Scientist: The target is RNA 2',3'-cyclic phosphodiesterase from Carboxydocella, possibly just one domain, and the binder is a nanobody.

Target: MRLFLGLWLPGQWRERLAGLEVPCPGVKWVEKENLHLTLRFLGEVDEKSLPSLQKHLASISLSPFTLQSSGPGAFPDRLAPRVLWWGVRGRTERDSQRLFQLKTEVDEALSRWGMAPEARGWRPHITLARVKEGARVYWPPQQNILLPPWPVTGFALIASTLTAQGPIYRNLCEFSLSGQEEKKG

Starting nanobody: QVQLVESGGGLVQAGGSLRLSCAASGRTISDYDIGWFRQAQGKEREFVATINGFFGGTYYTNSVKGRFTISRDDATNTVYLQMNSLKPEDTAIYYCAAKLVSSDEPSTDEKKYDYWGQGTQVTVSS

Structure prediction before any mutation:
Amino acid sequence: MRLFLGLWLPGQWRERLAGLEVPCPGVKWVEKENLHLTLRFLGEVDEKSLPSLQKHLASISLSPFTLQSSGPGAFPDRLAPRVLWWGVRGRTERDSQRLFQLKTEVDEALSRWGMAPEARGWRPHITLARVKEGARVYWPPQQNILLPPWPVTGFALIASTLTAQGPIYRNLCEFSLSGQEEKKG
Amino acid sequence: QVQLVESGGGLVQAGGSLRLSCAASGRTISDYDIGWFRQAQGKEREFVATINGFFGGTYYTNSVKGRFTISRDDATNTVYLQMNSLKPEDTAIYYCAAKLVSSDEPSTDEKKYDYWGQGTQVTVSS
């Protein structure tokens, strides 16, 4: 099974980001229901390994946190982009620390499960579109997009199936961030 | 254009370790998916590991998960493949390959890779 770990967007984030779509030749927009923040790609995982994988991921204990928008981006640049994306960061410095701690704890749980950790330099983002070489696209949007605070209370293990119509994502399970009260010290 | 030179191959006993290097020149590796592919004698070339230069995502083929680690060093413009717990079936020519980033998910499809190194031989004796 082809798997990844991610955060699904709250409804208003999903609606507003999907609303940025401008149909253009050579630009393939991510479907609204597929918009997500990727924590980790797992690749092909044997179904027999799923119970062990889930057990390791379930051991993660981290308090909920709140994200905010850090605005539109493009790779490699705005003049000839290949990837259109939307940046994400914590609402506060502490929320950003928790976001990156979640990534670290995911990578550590996967390491204990037997998967090598990723290199440093993970960039939290939401991929919006992929652009073919030579396609012309207008980006970033001229209007400011207001996105509400995004409370993060869990993450998902997601199966990906490629079809002729694009990828289909299916939740296999969700993991709650219901850790201890941080204020206890 | 990016140019790739692999090094670090050789002969090693089963259970041993090797570190392959892919030194890039002409362009920064941060613009590319950089992948390792291997071809054993008489077999089709197969995907081993890949890393996205900008977003940082990685993929591994199942037979090397937990044993191999792909990493990058932007300061030296080099990608590494650390190979631990080597088995005779890991014996192959290992190729480093590059394609321009076009997704946050790095490609595992060798047909998408435009730039290739010459390859380095890895031989694992039993």

What is the site like?

Colleague: With each chain numbered sequentially, the target's strands present aromatic Phe41, Phe75 and Trp85, plus His125, Arg2 and Arg130. Its loops add Pro76, Glu118 and Arg123. All structures and binding effects here are computed from modelled interfaces, not measured. Each step is compared with the reference, the best design so far.

Scientist: Take Asp31Tyr in the binder's CDR1, where the aspartate grazes target Phe75.

Colleague: It ranks higher and becomes the reference. Tyrosine rests against target Pro76, and aromatic rings often pair well with proline, which may explain the gain.

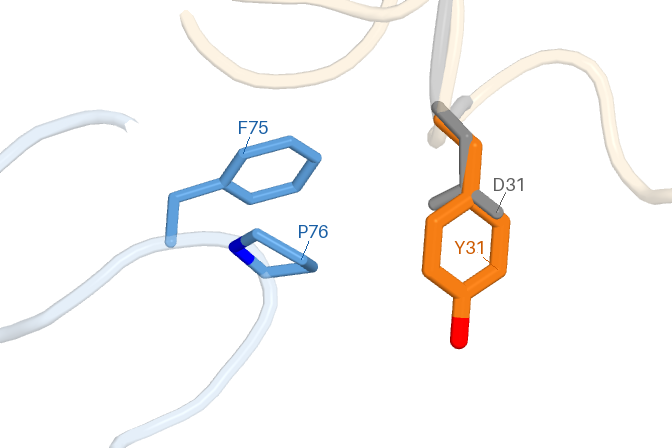
Asp31Tyr near target Phe75 and Pro76, with the old side chain gray, the new one orange and target residues blue. Here and below, any dashes link polar atoms that lie close in one sampled model; the text goes by what most predictions agree on, which may be fewer bonds.

Scientist: What about Val101Ala in CDR3? The valine lies against target Phe75.

Colleague: Binding is predicted to weaken greatly. Alanine still touches Phe75, but binder Phe55, Asn62 and Thr69 lose packing contacts. A lone methyl probably underfills the space.

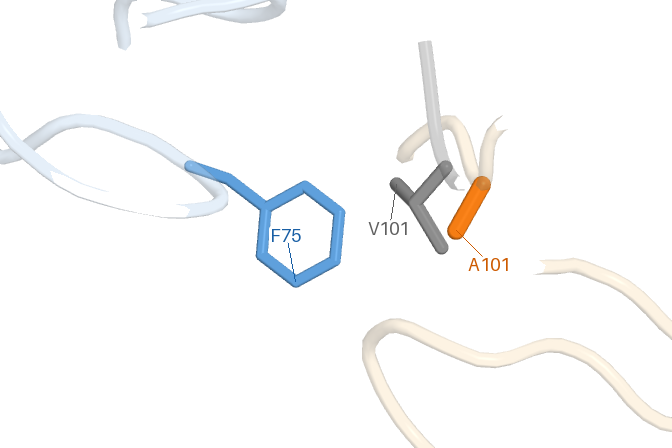
Val101Ala beside target Phe75.

Scientist: And Phe54Asp in CDR2? That ring meets target Phe75, Trp85 and Arg123, and the backbone hydrogen-bonds to Arg123.

Colleague: It ranks far lower, with no reliable pose. A small, charged side chain presumably suits this aromatic patch poorly, even with an arginine nearby.

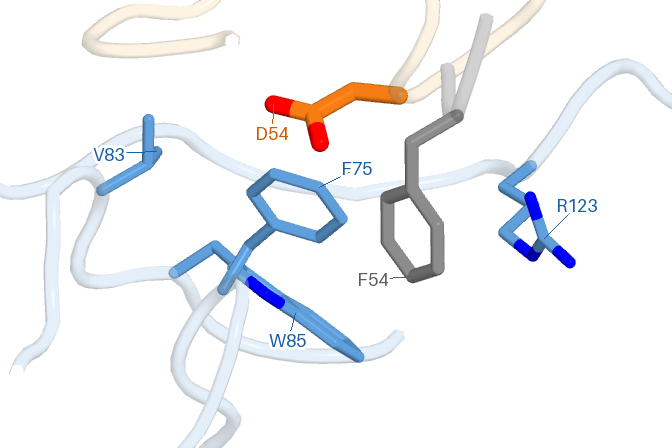
Phe54Asp laid onto the reference pose, among target Phe75, Val83, Trp85 and Arg123.

Scientist: The next step combines Val101Ile, Ser102Thr and Lys112Glu in CDR3. Valine contacts target Phe75, serine brushes Arg82, Val83 and Arg130, and lysine has no steady partner.

Colleague: This design is predicted to bind more tightly, so all three edits carry forward. Isoleucine keeps Phe75, threonine packs against Arg82, and glutamate makes no lasting contact. Fuller packing may help, but no single edit can be credited.

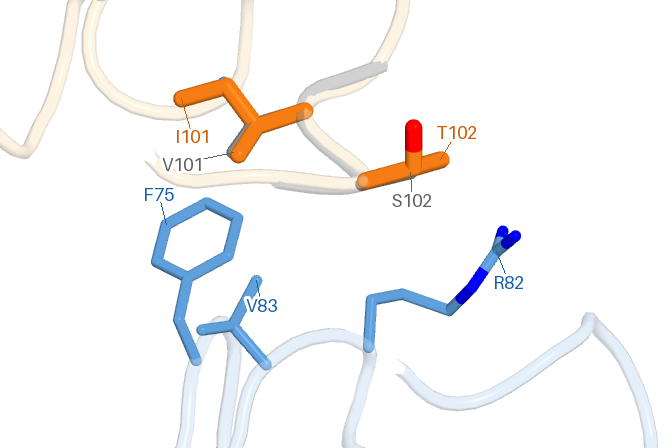
Val101Ile and Ser102Thr near target Phe75, Arg82 and Val83.

Scientist: How about Tyr31Trp, Gly57Trp and Thr102Phe? In this reference, tyrosine skims target Phe75, the CDR2 glycine skims Phe41 and Glu118, and threonine leans on Arg82.

Colleague: They rank much lower, and no pose is dependable. The added bulk may crowd the interface, though where is unclear.

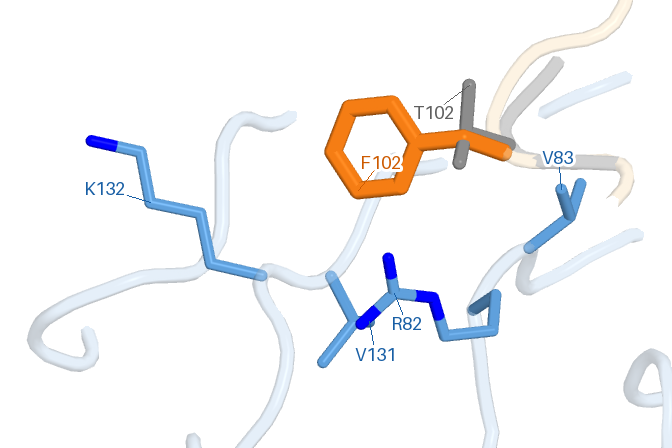
Thr102Phe near target Arg82, Val83, Val131 and Lys132.

Scientist: Then Phe55Ile in CDR2? The ring sits against target Val83, Trp85 and His125, with a backbone hydrogen bond to Arg123.

Colleague: It is predicted to bind far more weakly. Isoleucine touches Phe41 and His125, giving up Val83, Trp85 and the backbone bond, while binder Thr58 loses its side-chain hold on Glu118. The spot seems to need a broad ring, beyond mere hydrophobicity.

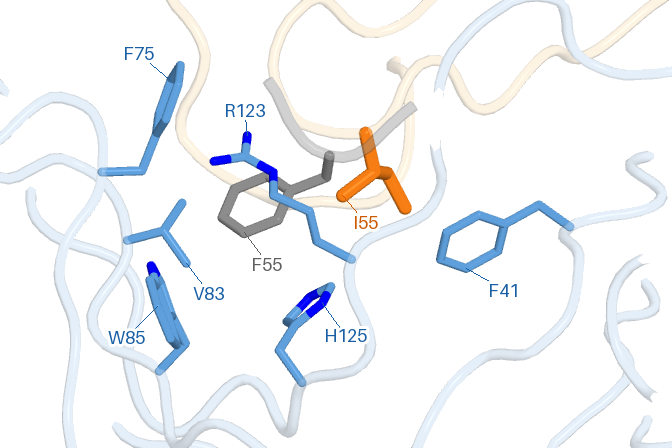
Phe55Ile among target Phe41, Phe75, Val83, Trp85, Arg123 and His125.

Scientist: Consider Gly57Ile, Tyr59Arg and Asp104Gly. Glycine lightly touches target Phe41 and Glu118. Tyrosine, in CDR2, hydrogen-bonds to Arg2 and packs against it, Phe41 and Gly43. Aspartate, in CDR3, hydrogen-bonds to His125 and Thr127 and salt-bridges Arg130.

Colleague: The combination ranks far lower and yields no trustworthy pose. Removing aspartate's bonds or putting positive charge near Arg2 could each hurt, as could bulk at 57.

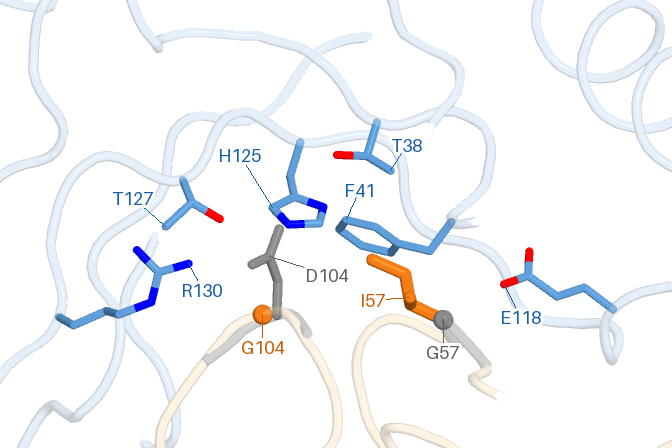
Asp104Gly and Gly57Ile with target Thr38, Phe41, Glu118, His125, Thr127 and Arg130.

Scientist: What if that tyrosine alone changes, as Tyr59Ile, putting its contacts with target Arg2, Phe41 and Gly43 at stake?

Colleague: That is predicted to strengthen binding, making a new reference. Isoleucine keeps only Phe41. Binder Tyr60 gains contact with target Ala116, while binder Thr102 eases off Arg82. A compact hydrophobic group may seat better, but the contacts don't fully explain it.

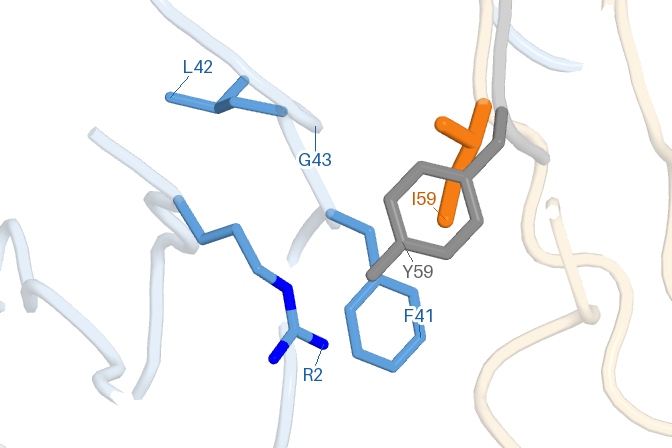
Tyr59Ile near target Arg2, Phe41, Leu42 and Gly43.

Scientist: And Asp104Leu, replacing the partner of target His125, Thr127 and Arg130?

Colleague: It ranks much lower, without a credible pose. Leucine is roughly similar in shape but offers no charge or side-chain hydrogen bonds, so those interactions probably matter.

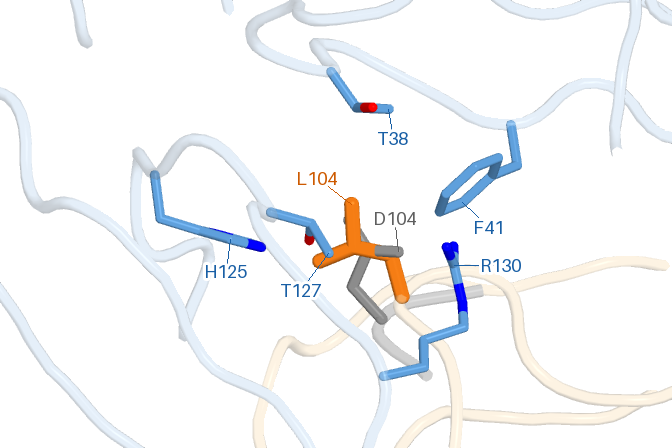
Asp104Leu among target Thr38, Phe41, His125, Thr127 and Arg130.

Scientist: Next door is Ser103Asp. The serine touches and hydrogen-bonds to target Arg130.

Colleague: It ranks about level, so serine stays. Aspartate forms a salt bridge with Arg130, perhaps adding little because binder Asp104 already pairs with that charge.

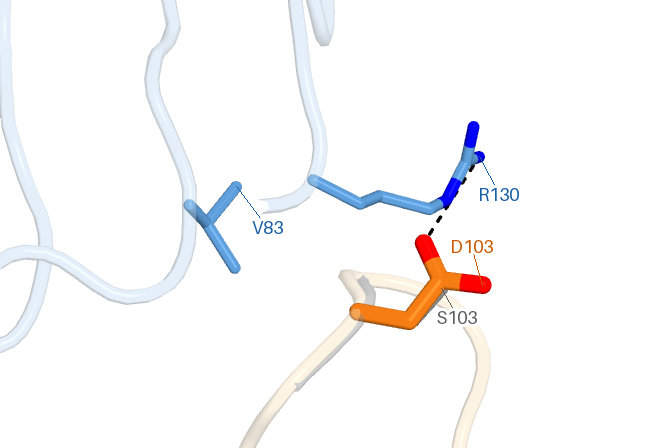
Ser103Asp beside target Val83 and Arg130.

Scientist: Now Tyr31His, Phe54Tyr and Pro106Leu? Tyrosine contacts target Pro76, phenylalanine meets Phe75, Trp85 and Arg123, and the CDR3 proline rests on Phe41.

Colleague: Together they are predicted to weaken binding sharply. Histidine shifts to Phe75, the new tyrosine lacks Trp85, and leucine trades Phe41 for a backbone hydrogen bond to Arg2. Lost packing on aromatics may outweigh new bonds, including one from binder Glu105 to target Tyr169.

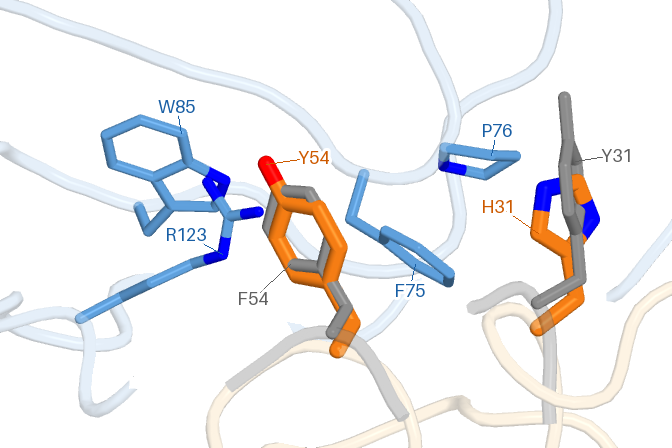
Phe54Tyr and Tyr31His near target Phe75, Pro76, Trp85 and Arg123.

Scientist: What of Thr58Leu, Ser103Trp and Pro106Ile? The CDR2 threonine hydrogen-bonds to target Glu118 through side chain and backbone, serine bonds to Arg130, and proline touches Phe41.

Colleague: This step ranks far lower, and its pose is uncertain. Swapping small hydroxyl groups for bulky hydrophobic ones beside charged residues is a plausible cause, though the proline edit may contribute.

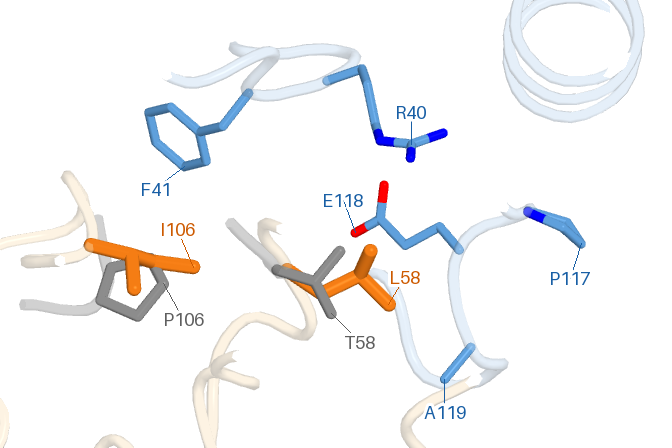
Thr58Leu and Pro106Ile near target Arg40, Phe41, Pro117, Glu118 and Ala119.

Scientist: Suppose we take Ile59Asn, Ser103Thr and Pro106Asn. Isoleucine and proline both contact target Phe41, and serine bonds to Arg130.

Colleague: The design is predicted to bind much more weakly. Threonine preserves the Arg130 bond, but Asn59 only grazes Leu42 and Gly43, and Asn106 finds no steady partner. Uncovering Phe41 is the likeliest cost.

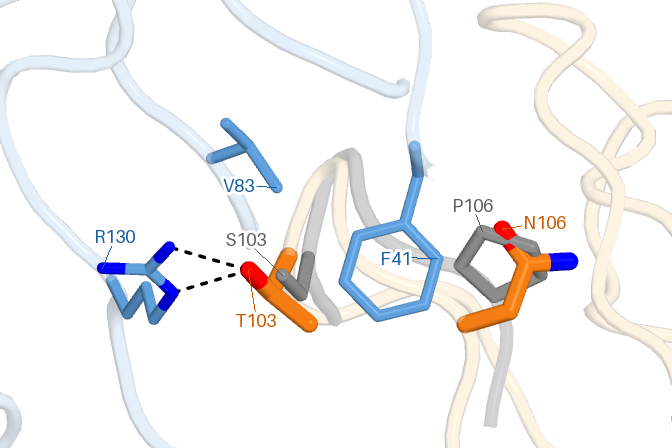
Ser103Thr and Pro106Asn with target Phe41, Val83 and Arg130.

Scientist: How do Tyr31Asp, Ile101Pro and Thr102Asn fare? Tyrosine touches target Pro76, isoleucine touches Phe75, and threonine now just brushes Arg82, Val83 and Arg130.

Colleague: They rank lower. Each replacement keeps those partners, but binder Phe55 loses target Val83 and binder Pro106 loses Phe41. Proline might reshape CDR3, and undoing the earlier gain at 31 may also count.

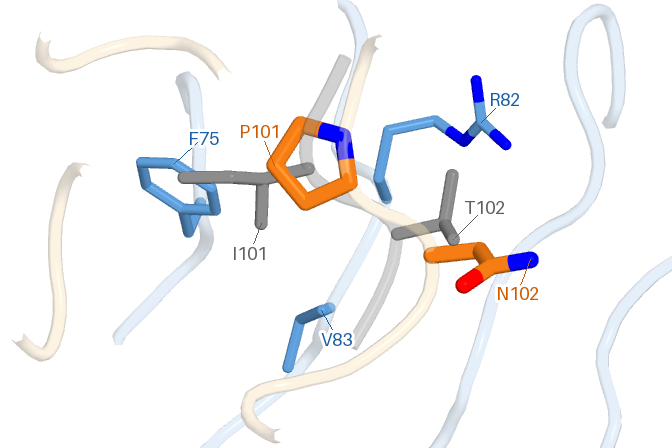
Ile101Pro and Thr102Asn near target Phe75, Arg82 and Val83.

Scientist: And Glu105Asp in CDR3? The glutamate salt-bridges target Arg2 and lies against Phe41.

Colleague: It is predicted to weaken binding. Both contacts survive, though binder Tyr60 loses target Ala116. The shorter side chain may reach Arg2 only by shifting the binder.

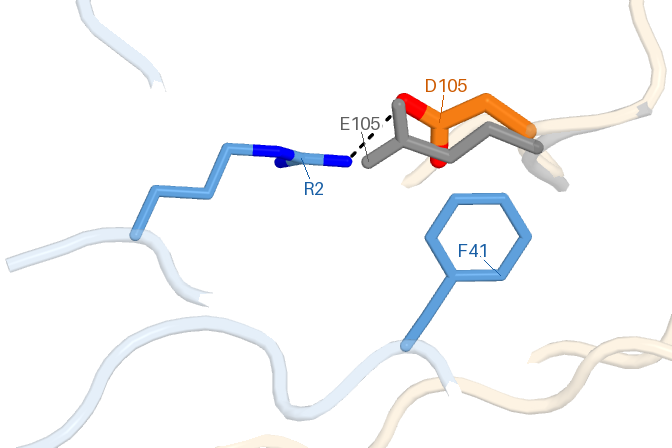
Glu105Asp beside target Arg2 and Phe41.

Scientist: Take Tyr31His, Ile101Trp and Asp104Asn. The current residues meet target Pro76, Phe75, and the His125, Thr127 and Arg130 cluster, respectively.

Colleague: That ranks far lower, with no convincing pose. Asparagine cannot form the salt bridge and tryptophan may be too large, but the effects can't be separated.

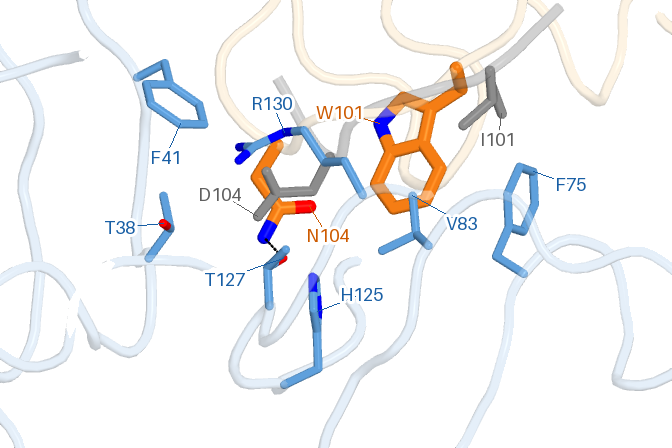
Asp104Asn and Ile101Trp with target Thr38, Phe41, Phe75, Val83, His125, Thr127 and Arg130.

Scientist: What does Tyr31Phe do, given that tyrosine rests on target Pro76?

Colleague: Predicted binding is essentially unchanged, and tyrosine stays. Phenylalanine also rests on Pro76, suggesting the hydroxyl is dispensable.

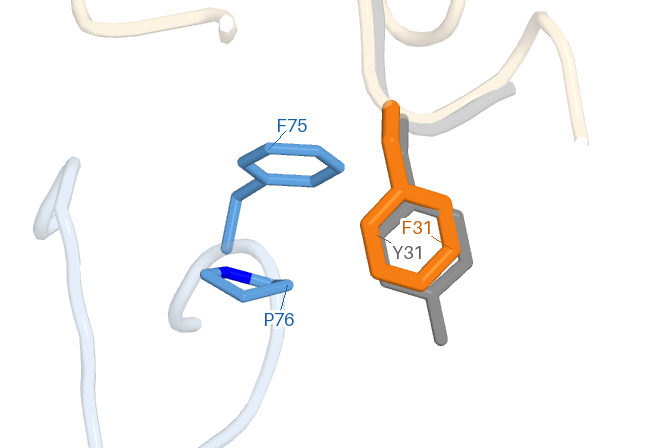
Tyr31Phe beside target Phe75 and Pro76.

Scientist: And Phe54Arg, where the ring meets target Phe75, Trp85 and Arg123?

Colleague: It ranks much lower. Arginine still touches Phe75 and Arg123, but loses Trp85 and the backbone hydrogen bond. Its positive charge also lies close to Arg123, which probably repels it.

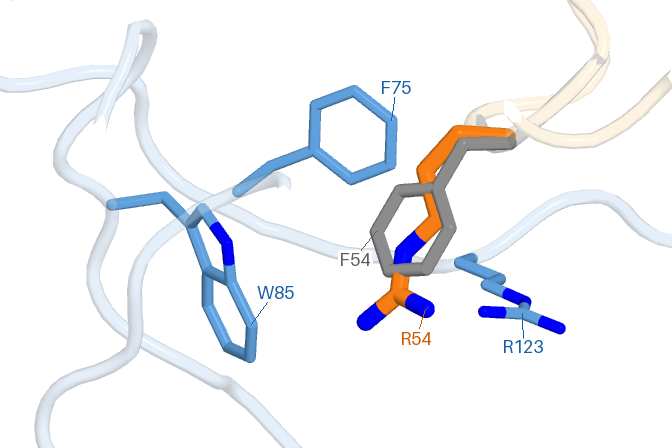
Phe54Arg among target Phe75, Trp85 and Arg123.

Scientist: Which design is best overall?

Colleague: The one carrying Asp31Tyr, Tyr59Ile, Val101Ile, Ser102Thr and Lys112Glu. It ranks far higher than the start, and its interface is predicted with confidence.

Final nanobody: QVQLVESGGGLVQAGGSLRLSCAASGRTISYYDIGWFRQAQGKEREFVATINGFFGGTIYTNSVKGRFTISRDDATNTVYLQMNSLKPEDTAIYYCAAKLITSDEPSTDEKEYDYWGQGTQVTVSS

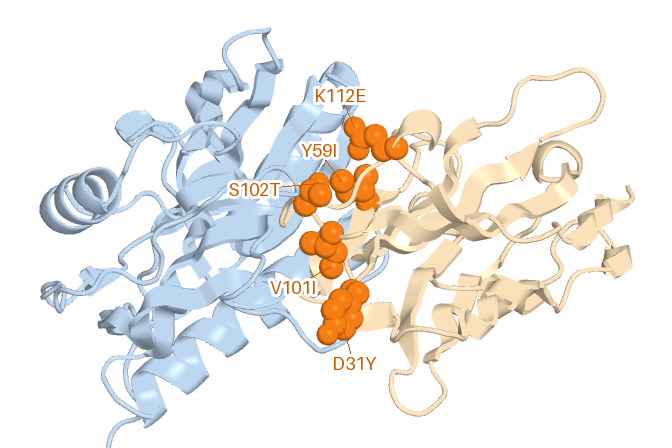
The final complex, with the target pale blue, the binder pale orange and the changed side chains as orange spheres.

Scientist: So what does this target want from a binder?

Colleague: The predictions favor phenylalanines at binder positions 54 and 55, covering the patch around target Phe75, Val83 and Trp85. They favor an aromatic ring at 31 against Pro76, a branched hydrophobic side chain at 101 against Phe75, and isoleucine at 59 against Phe41.

On the polar side, they favor binder Asp104 for target His125, Thr127 and Arg130, and glutamate's length at 105 for Arg2. Serine or aspartate serves at 103. Binder Thr58 and Pro106 look worth keeping, though they change only alongside other edits. The framework's contacts, including binder Lys65 bonding to the backbone of target Leu42 and Glu44, go untested.

The things to avoid are charge at 54, losing the ring at 55, shrinking 101 to alanine, a nonpolar residue at 104 and, less certainly, bulk at 57 or adding several large side chains at once.